# Designing a minibinder for Internalin-A

A tryptophan on a β-strand is the most distinctive residue of this site on Internalin-A from Moraxella equi. Leucines lie to one side of it, and a lysine and an arginine sit nearby. The binder is a 93-residue miniprotein.

Target sequence: MLFLNENEIQDFSALANLTQLTTLWLCHNQIQDISALANLTQLTKLDLSDNDIQDISILANLKQLTRLYFWKNQIQEISVLVNLINLEDLDLRDNPINPQDIEWLRQQLPNCYIYF

Starting binder: PPSKLLSEYVKDGEEMSVKEFADILDKIKKKHPNVVIAVKAFFEDGSLILGDLIVDEEEAEEKLELLAKDEYNEEEVNRVRISKDDIVRKEKN

Predicted structure:
């Protein structure tokens, strides 16, 4: 059973049941699919840095987030982040994001410190 | 102290299902509604490890930053091993 760890990347789906979490660190895990996090609506701090994430659309429901870290991922589309009006810190460094979209996002979230 | 609450239900390094762990956290939150439940998840030897910290809300910020850096005192962090068979084989159900 070589590379069972590759199959167990989907094992993060078990986290969907931990709905009481307010802080979650999943950095350095080769994650691509974060749909398991969709029901963790009590999260205020989420670190997904150094993964292989592209689609962040499920974050639209995580409106209590104040700190969100996506350093070193594969994110291009960030429009969903405007829904996260409580963000205070956002790290988007080392993602293939158009800098004009970062400037647009700063205008939409003027109270959020965005690292790019 | 809130950081010791999980040790009343589990031994450090104990293996359990994710559902058993979720039920324990729910019981803790219901009894202590003002605690913060934080989890750092990573793989070790093909198993999902949940390092948790349960703290009161007033002191959560500094303690959670220490947990994120793995600089927190091990005596105040419980580690739970999520059963490899439970996660891998039951995801197909």
């Amino acid at each position: 059973m070589l590379f069972l760890n590759e199959n167990e990347i989907q094992d993060f789906s078990a986290l969907a049941n931990l709905t009481q979490l307010t802080t979650l660190w999943l950095c350095h895990n080769q994650i691509q699919d974060i749909s398991a996090l969709a029901n963790l609506t009590q999260l205020t701090k989420l670190d997904l840095s150094d993964n292989d994430i592209q689609d962040i659309s499920i974050l639209a429901n995580l409106k209590q987030l104040t700190r969100l870290y996506f350093w070193k991922n594969q994110i291009q589309e960030i429009s969903v982040l405007v829904n996260l009006i409580n963000l205070e810190d956002l790290d988007l460094r080392d993602n293939p994001i158009n800098p004009q979209d970062i400037e647009w996002l700063r205008q939409q979230l003027p109270n959020c410190y965005i690292y790019f | 102290p809130p950081s010791k609450l999980l040790s009343e239900y589990v031994k450090d390094g104990e293996e359990m299902s994710v559902k058993e762990f979720a039920d324990i956290l729910d019981k803790i939150k219901k009894k202590h509604p003002n605690v913060v439940i934080a989890v750092k998840a990573f793989f070790e030897d093909g198993s999902l490890i949940l390092g948790d910290l349960i703290v009161d809300e007033e002191e959560a910020e500094e303690k959670l930053e220490l947990l994120a850096k793995d600089e927190y005192n091990e005596e105040e962090v419980n580690r739970v091993r999520i059963s490899k068979d439970d996660i891998v084989r039951k995801e197909k159900n």

At the start, the binder's second strand pairs with the target strand carrying Trp25. Its second helix rests on target Ala14 and Leu18, and its third helix reaches Trp25, Lys45 and Arg67.

All structures and changes in binding here come from computation, not measurement. Each design makes substitutions in the incumbent, the best binder so far, and is compared with it.

## Glu65Ser and Ala68Met

In the binder's third helix, Glu65 forms a salt bridge with target Arg67, and Ala68 grazes target Trp25. According to the structural model, Glu65Ser with Ala68Met decreases binding. The variant cannot be placed reliably on the target. A lost charge pair or crowding by methionine could be responsible.

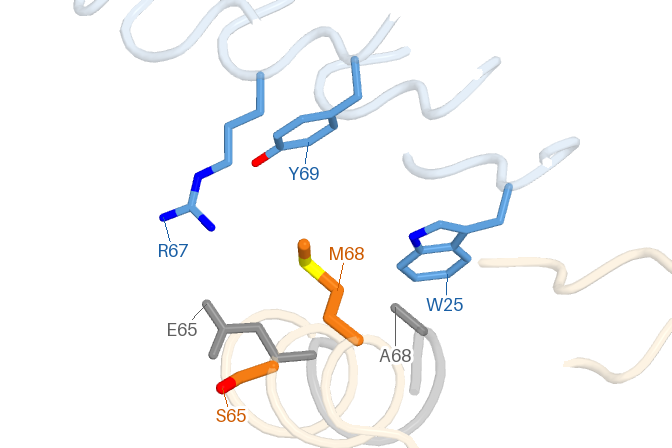
Glu65Ser and Ala68Met, laid onto the earlier design's pose near target Trp25, Arg67 and Tyr69, with old side chains gray, new ones orange and target residues blue. These views use one predicted model apiece and draw its polar contacts as dashes; some don't hold up in repeat predictions, and the text doesn't count them.

## Leu48Phe and Val88Leu

Binder Leu48, in the third strand, brushes target Phe12, while Val88, in the fifth, brushes target Asp11. This variant is expected to bind more weakly than the incumbent. Its position on the target is uncertain. Both substitutions add bulk, perhaps more than there is room for.

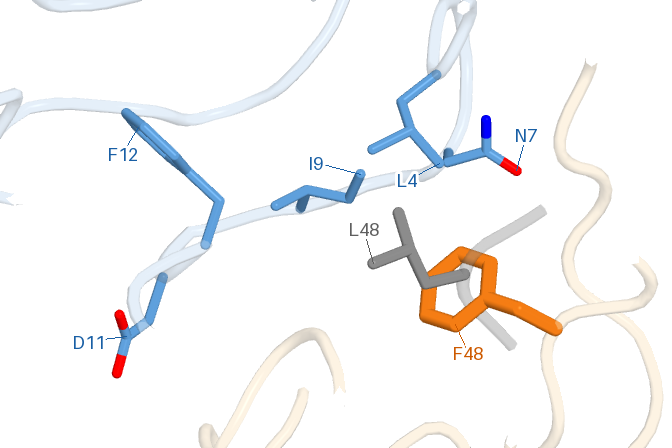
Leu48Phe near target Ile9, Asp11 and Phe12.

## Asp52Ile and Leu64Glu

Binder Asp52, in the third strand, has no steady target contact, while Leu64, in the third helix, packs against target Thr23 and Trp25. The variant is predicted to engage the target far more strongly and becomes the incumbent.

Glu64 hydrogen-bonds to Thr23 and forms a salt bridge with target Lys45, packing against both. A carboxylate plausibly suits these polar neighbors better than leucine does. Ile52 stays clear of the target but might stabilize its strand, so the credit cannot be divided.

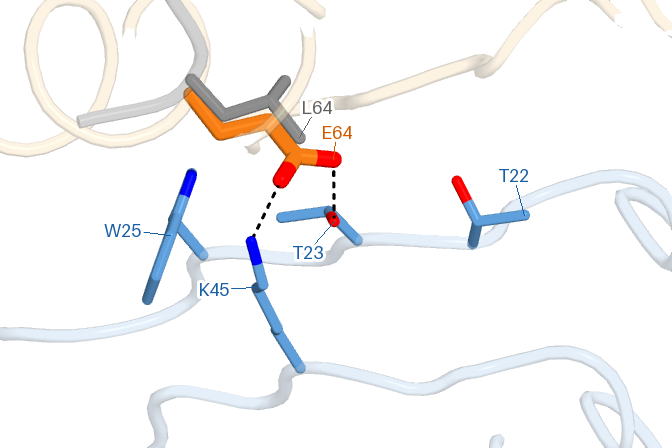
Leu64Glu near target Thr23, Trp25 and Lys45.

## Ala38Gln and Ala68Met

Binder Ala38, in the pairing strand, rests on target Thr23, and Ala68 lightly touches target Trp25. As modelled, this variant binds far less tightly than the incumbent. No dependable binding arrangement emerges. Either longer side chain could wedge the proteins apart.

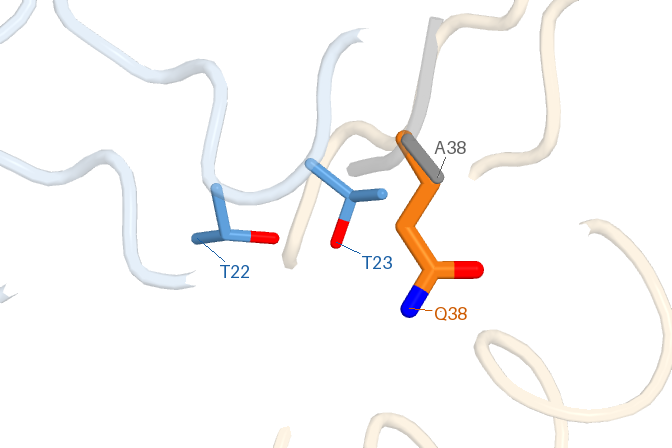
Ala38Gln near target Thr22 and Thr23.

## Leu50Gln and Ala68Leu

Binder Leu50, in the third strand, skims target Leu15 and Leu18, and Ala68 again lies at the edge of target Trp25. Assessed against the target, the pair gives a large loss in predicted affinity, with no trustworthy placement. Glutamine brings a polar group to a greasy patch. Position 68 may also be short of space, although it is never enlarged alone.

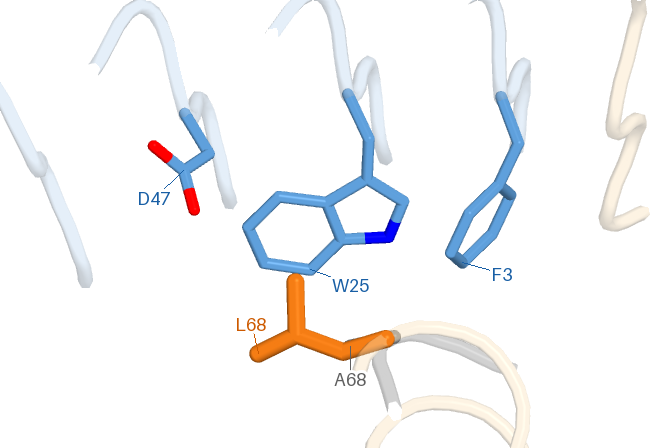
Ala68Leu near target Phe3, Trp25 and Asp47.

## Leu48Asp and Glu64Asn

Binder Leu48 now packs against target Phe12, and Glu64 holds target Thr23 and Lys45. According to the model, these substitutions sharply decrease binding, and the complex is left ill defined. Aspartate puts a charge beside an aromatic ring, while the shorter, neutral asparagine cannot form a salt bridge. Either could account for the loss.

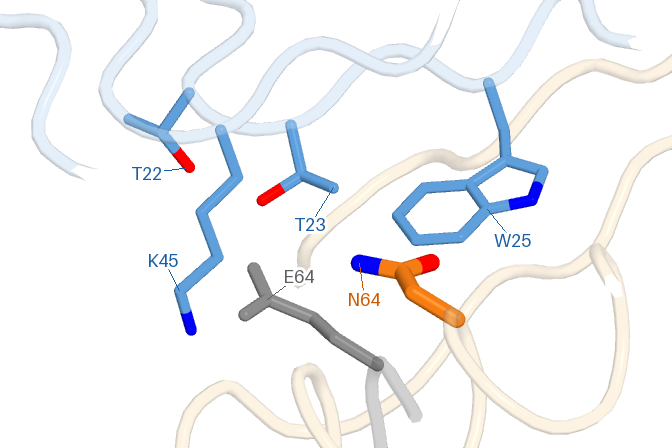
Glu64Asn near target Thr23, Trp25 and Lys45.

## Leu50Phe

Binder Leu50 makes only glancing contact with target Leu15 and Leu18. One would expect Leu50Phe to bind much more weakly than the incumbent. The binder sits differently, with Phe50 against target Leu2. Together with the glutamine variant, this suggests that the position needs both leucine's shape and its nonpolar character.

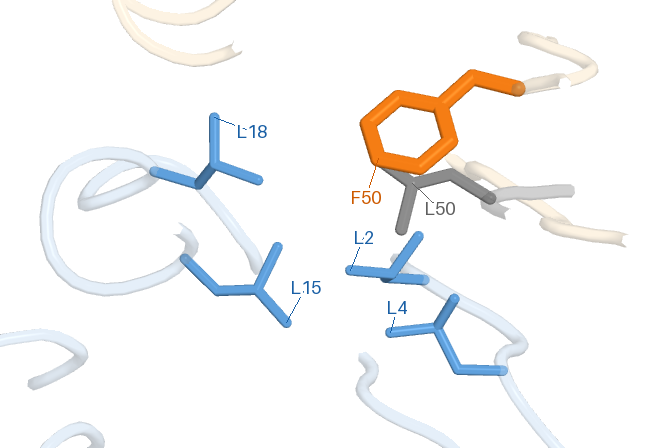
Leu50Phe near target Leu2, Leu4, Leu15 and Leu18.

## Ala22Ser and Lys69Arg

Binder Ala22, in the second helix, just reaches target Asn17 and Leu18, while Lys69, in the third, has no lasting contact. The modelled variant engages the target about as strongly as the incumbent, which stays. Ser22 hydrogen-bonds to the backbone of Asn17, and Arg69 finds no partner. The new bond may merely replace one with water.

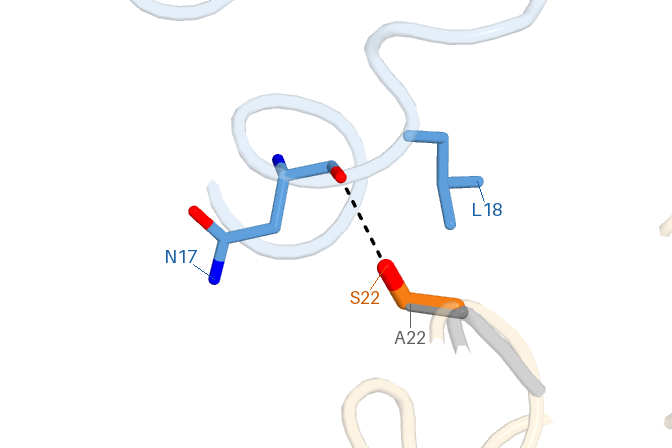
Ala22Ser near target Asn17 and Leu18.

## Ala22Ser and Leu67Phe

Binder Ala22 again grazes target Asn17 and Leu18, and Leu67, in the third helix, packs against target Trp25. This variant is predicted to bind more tightly, and it becomes the incumbent with both substitutions.

Ser22 repeats its hydrogen bond to the Asn17 backbone, and Phe67 lies against Trp25. An aromatic ring offers tryptophan a broad packing surface. Since the previous serine variant made little difference, phenylalanine is the likelier contributor, though it is not tested alone.

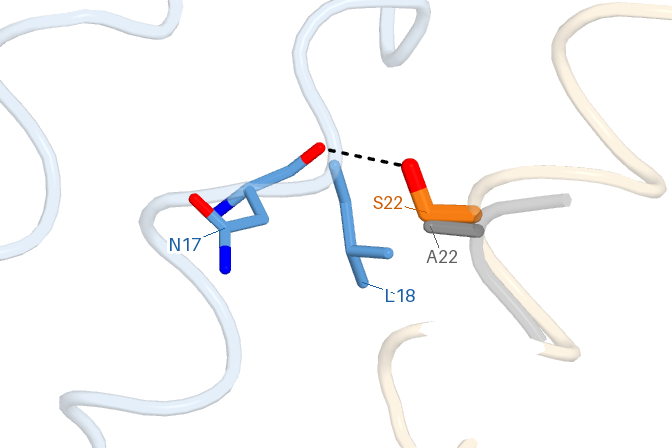
Ala22Ser beside target Asn17 and Leu18.

## Asp86Gly

Binder Asp86, in the fifth strand, makes no steady contact with the target. The computed result for Asp86Gly is a gain in affinity, and this design becomes the incumbent. Gly86 makes no contact either, but binder Ser22 now packs against target Asn17, and binder Ile82 against target Ala14. Glycine may let the binder settle differently, though the contacts do not establish how.

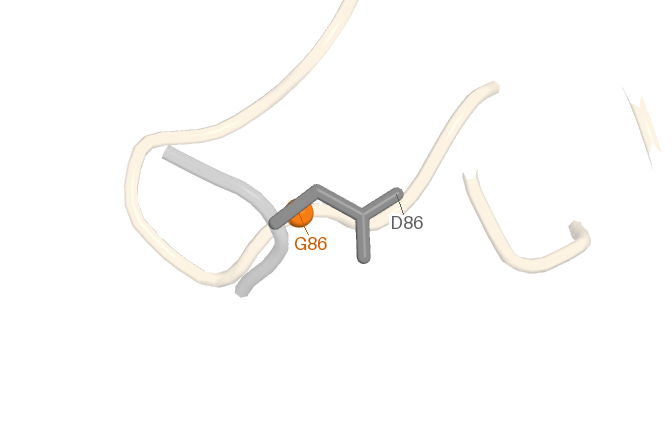
Asp86Gly, with no target residue close enough to draw.

## Ser47Gly and Glu57Lys

Neither binder Ser47, in the third strand, nor Glu57, in the third helix, touches the target consistently. According to the model, the pair decreases binding. Both new residues remain off the interface, while binder Ala41 gains contact with target Leu26, and binder Phe43 with target Asn29. These added contacts do not explain the loss.

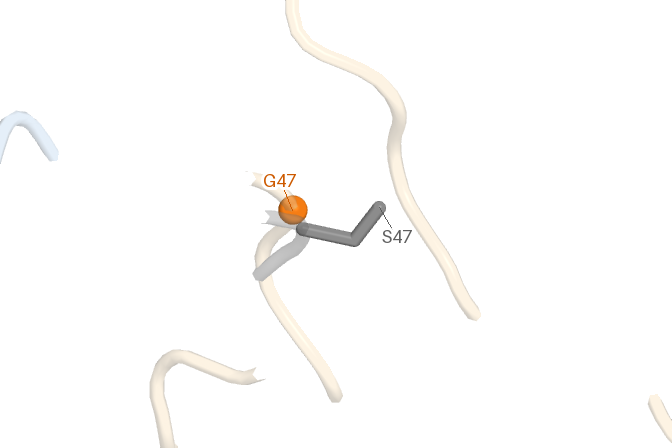
Ser47Gly, with no target residue within drawing range.

## Ser47Gly and Ser83Asp

Binder Ser47 and Ser83, the latter in the fourth strand, both lack steady target contacts. Compared with the incumbent, this variant is expected to bind more weakly. Neither replacement reaches the target. Gly47 is common to this design and the previous one, and may loosen the strand carrying binder Leu48 and Leu50.

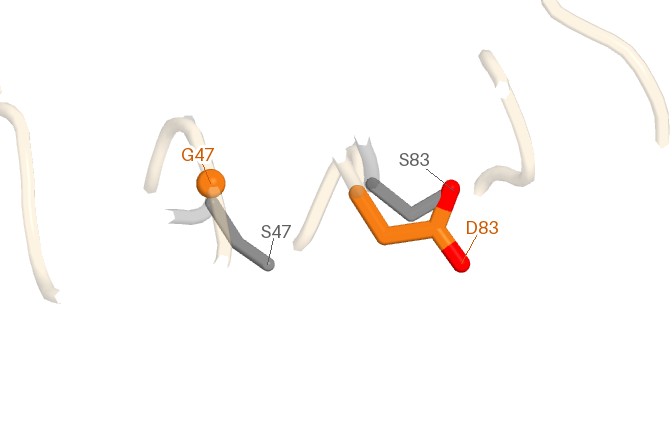
Ser47Gly and Ser83Asp, with no target residue near enough to show.

## Val18Trp and Lys40His

Binder Val18, in the second helix, packs against target Ala14, and Lys40, in the pairing strand, against target Trp25. The variant is predicted to engage the target far less strongly. Trp18 touches target Ala14 and Leu18, and His40 still meets Trp25, but binder Ile82 loses Ala14. The bulky tryptophan may displace its neighbors, or histidine may fit less well than lysine's flexible chain.

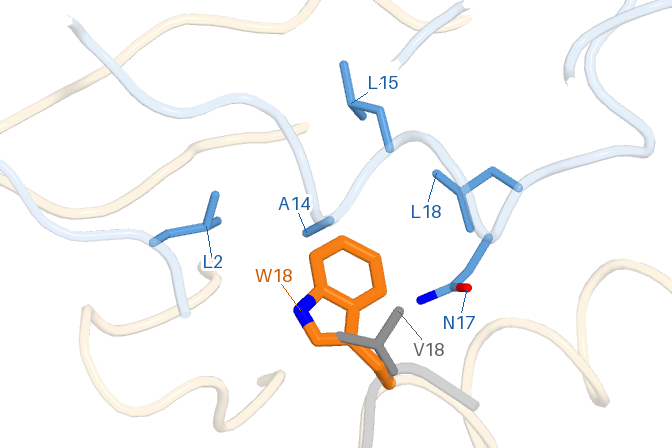
Val18Trp near target Ala14, Leu15, Asn17 and Leu18.

## Val35Ile and Glu57Lys

Binder Val35, in the second strand, and Glu57 have no persistent target contacts. As modelled, this variant binds about as tightly as the incumbent, which is retained. Neither new side chain gains a contact. Lys57 appears tolerated, adding to the suspicion that Gly47 causes the earlier losses.

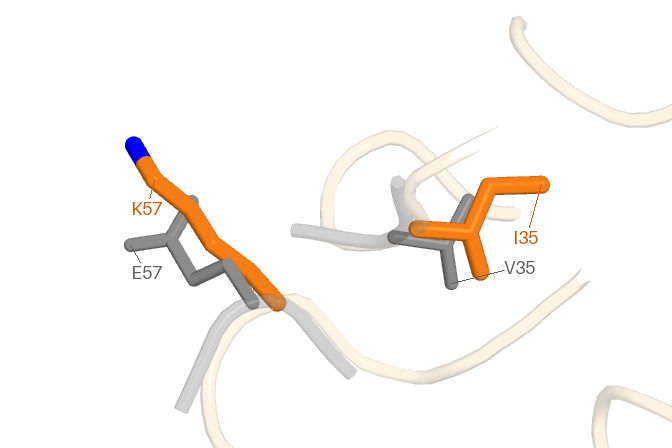
Val35Ile and Glu57Lys, with no target residue close enough to draw.

## Leu25Tyr and Phe43Ser

Binder Leu25, in the second helix, packs against target Gln20, while Phe43, in the pairing strand, covers target Gln10, Asp11 and Phe12. The computed result is a large loss in affinity.

Tyr25 only brushes target Leu18 and Gln20. Ser43 hydrogen-bonds to the backbone of target Glu8 and touches target Ile9. Binder Leu48 trades target Phe12 for Ile9, and binder Phe42 and Arg79 meet target Phe3 and Leu2, respectively. Losing the Phe43 ring may let this end of the interface rearrange, although tyrosine could also contribute.

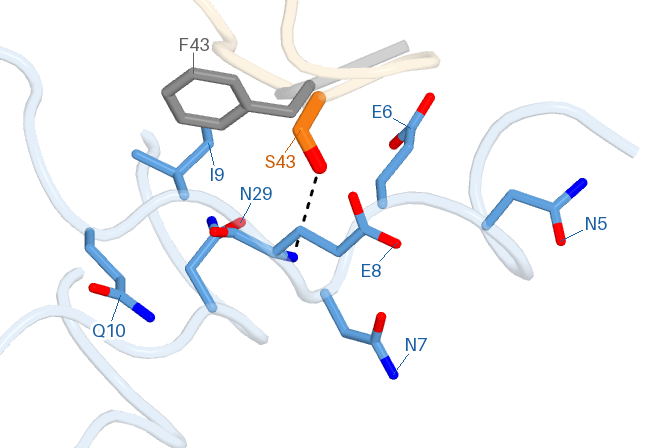
Phe43Ser near target Glu8, Ile9, Gln10 and Asn29.

## Val10Ile and Asp85Asn

Binder Val10 and Asp85 sit in loops without steady target contacts. According to the model, these substitutions leave binding essentially unaffected, so the incumbent stays. Both are conservative and remain off the interface, which probably explains their small effect.

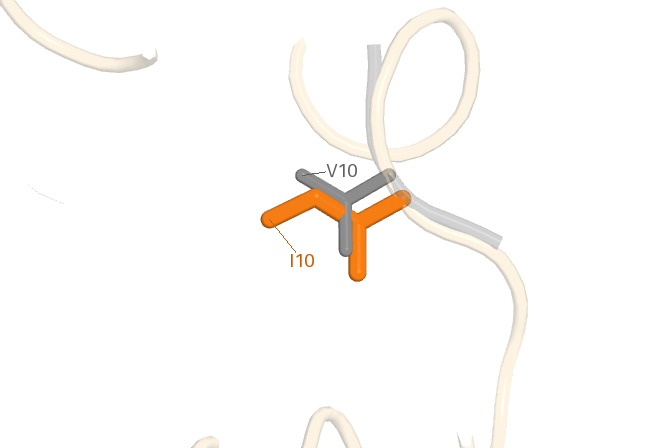
Val10Ile, with no target residue near enough to show.

## The resulting binder

The best design overall carries Ala22Ser, Asp52Ile, Leu64Glu, Leu67Phe and Asp86Gly. It is predicted to bind far better than the starting binder, with a confidently modelled interface.

Final binder: PPSKLLSEYVKDGEEMSVKEFSDILDKIKKKHPNVVIAVKAFFEDGSLILGILIVDEEEAEEKEELFAKDEYNEEEVNRVRISKDGIVRKEKN

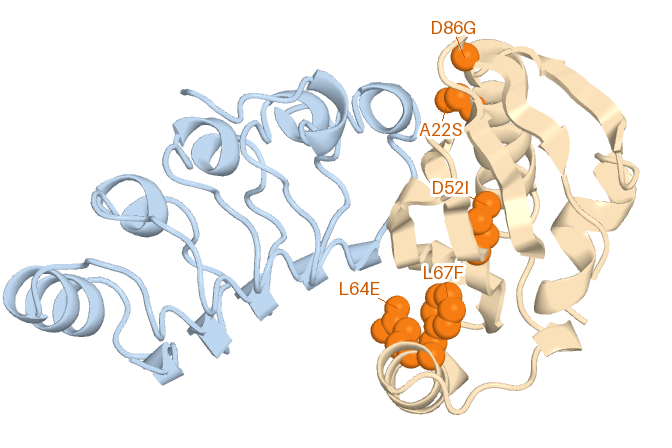
The final complex, with the target pale blue, the binder pale orange and side chains that differ from the start as orange spheres.

## What the target wants

The predictions favor a binder strand, residues 37 to 41, paired through its backbone with target Thr22, Thr23 and Trp25. Binder Ala38, Lys40, Phe67 and Ala68 surround the tryptophan, with small side chains at 38 and 68 and an aromatic ring at 67. Beside them, the favored binder has glutamates at 61, for target Lys45 and Arg67, and at 64, for target Thr23 and Lys45.

The rest of the modelled interface is mostly nonpolar on the binder's side. Phe43 and Leu48 cover target Phe12, while Val18, Phe21, Leu50 and Ile82 meet target Ala14, Leu15 and Leu18. Away from the interface, glycine is favored over aspartate at binder position 86.

The predictions argue against phenylalanine at binder position 50. Less certainly, because these substitutions come in pairs, they disfavor added bulk at 18, 38, 48 and 68, polar residues at 43, 48 and 50, glycine at 47, and loss of the charge at 64 or 65.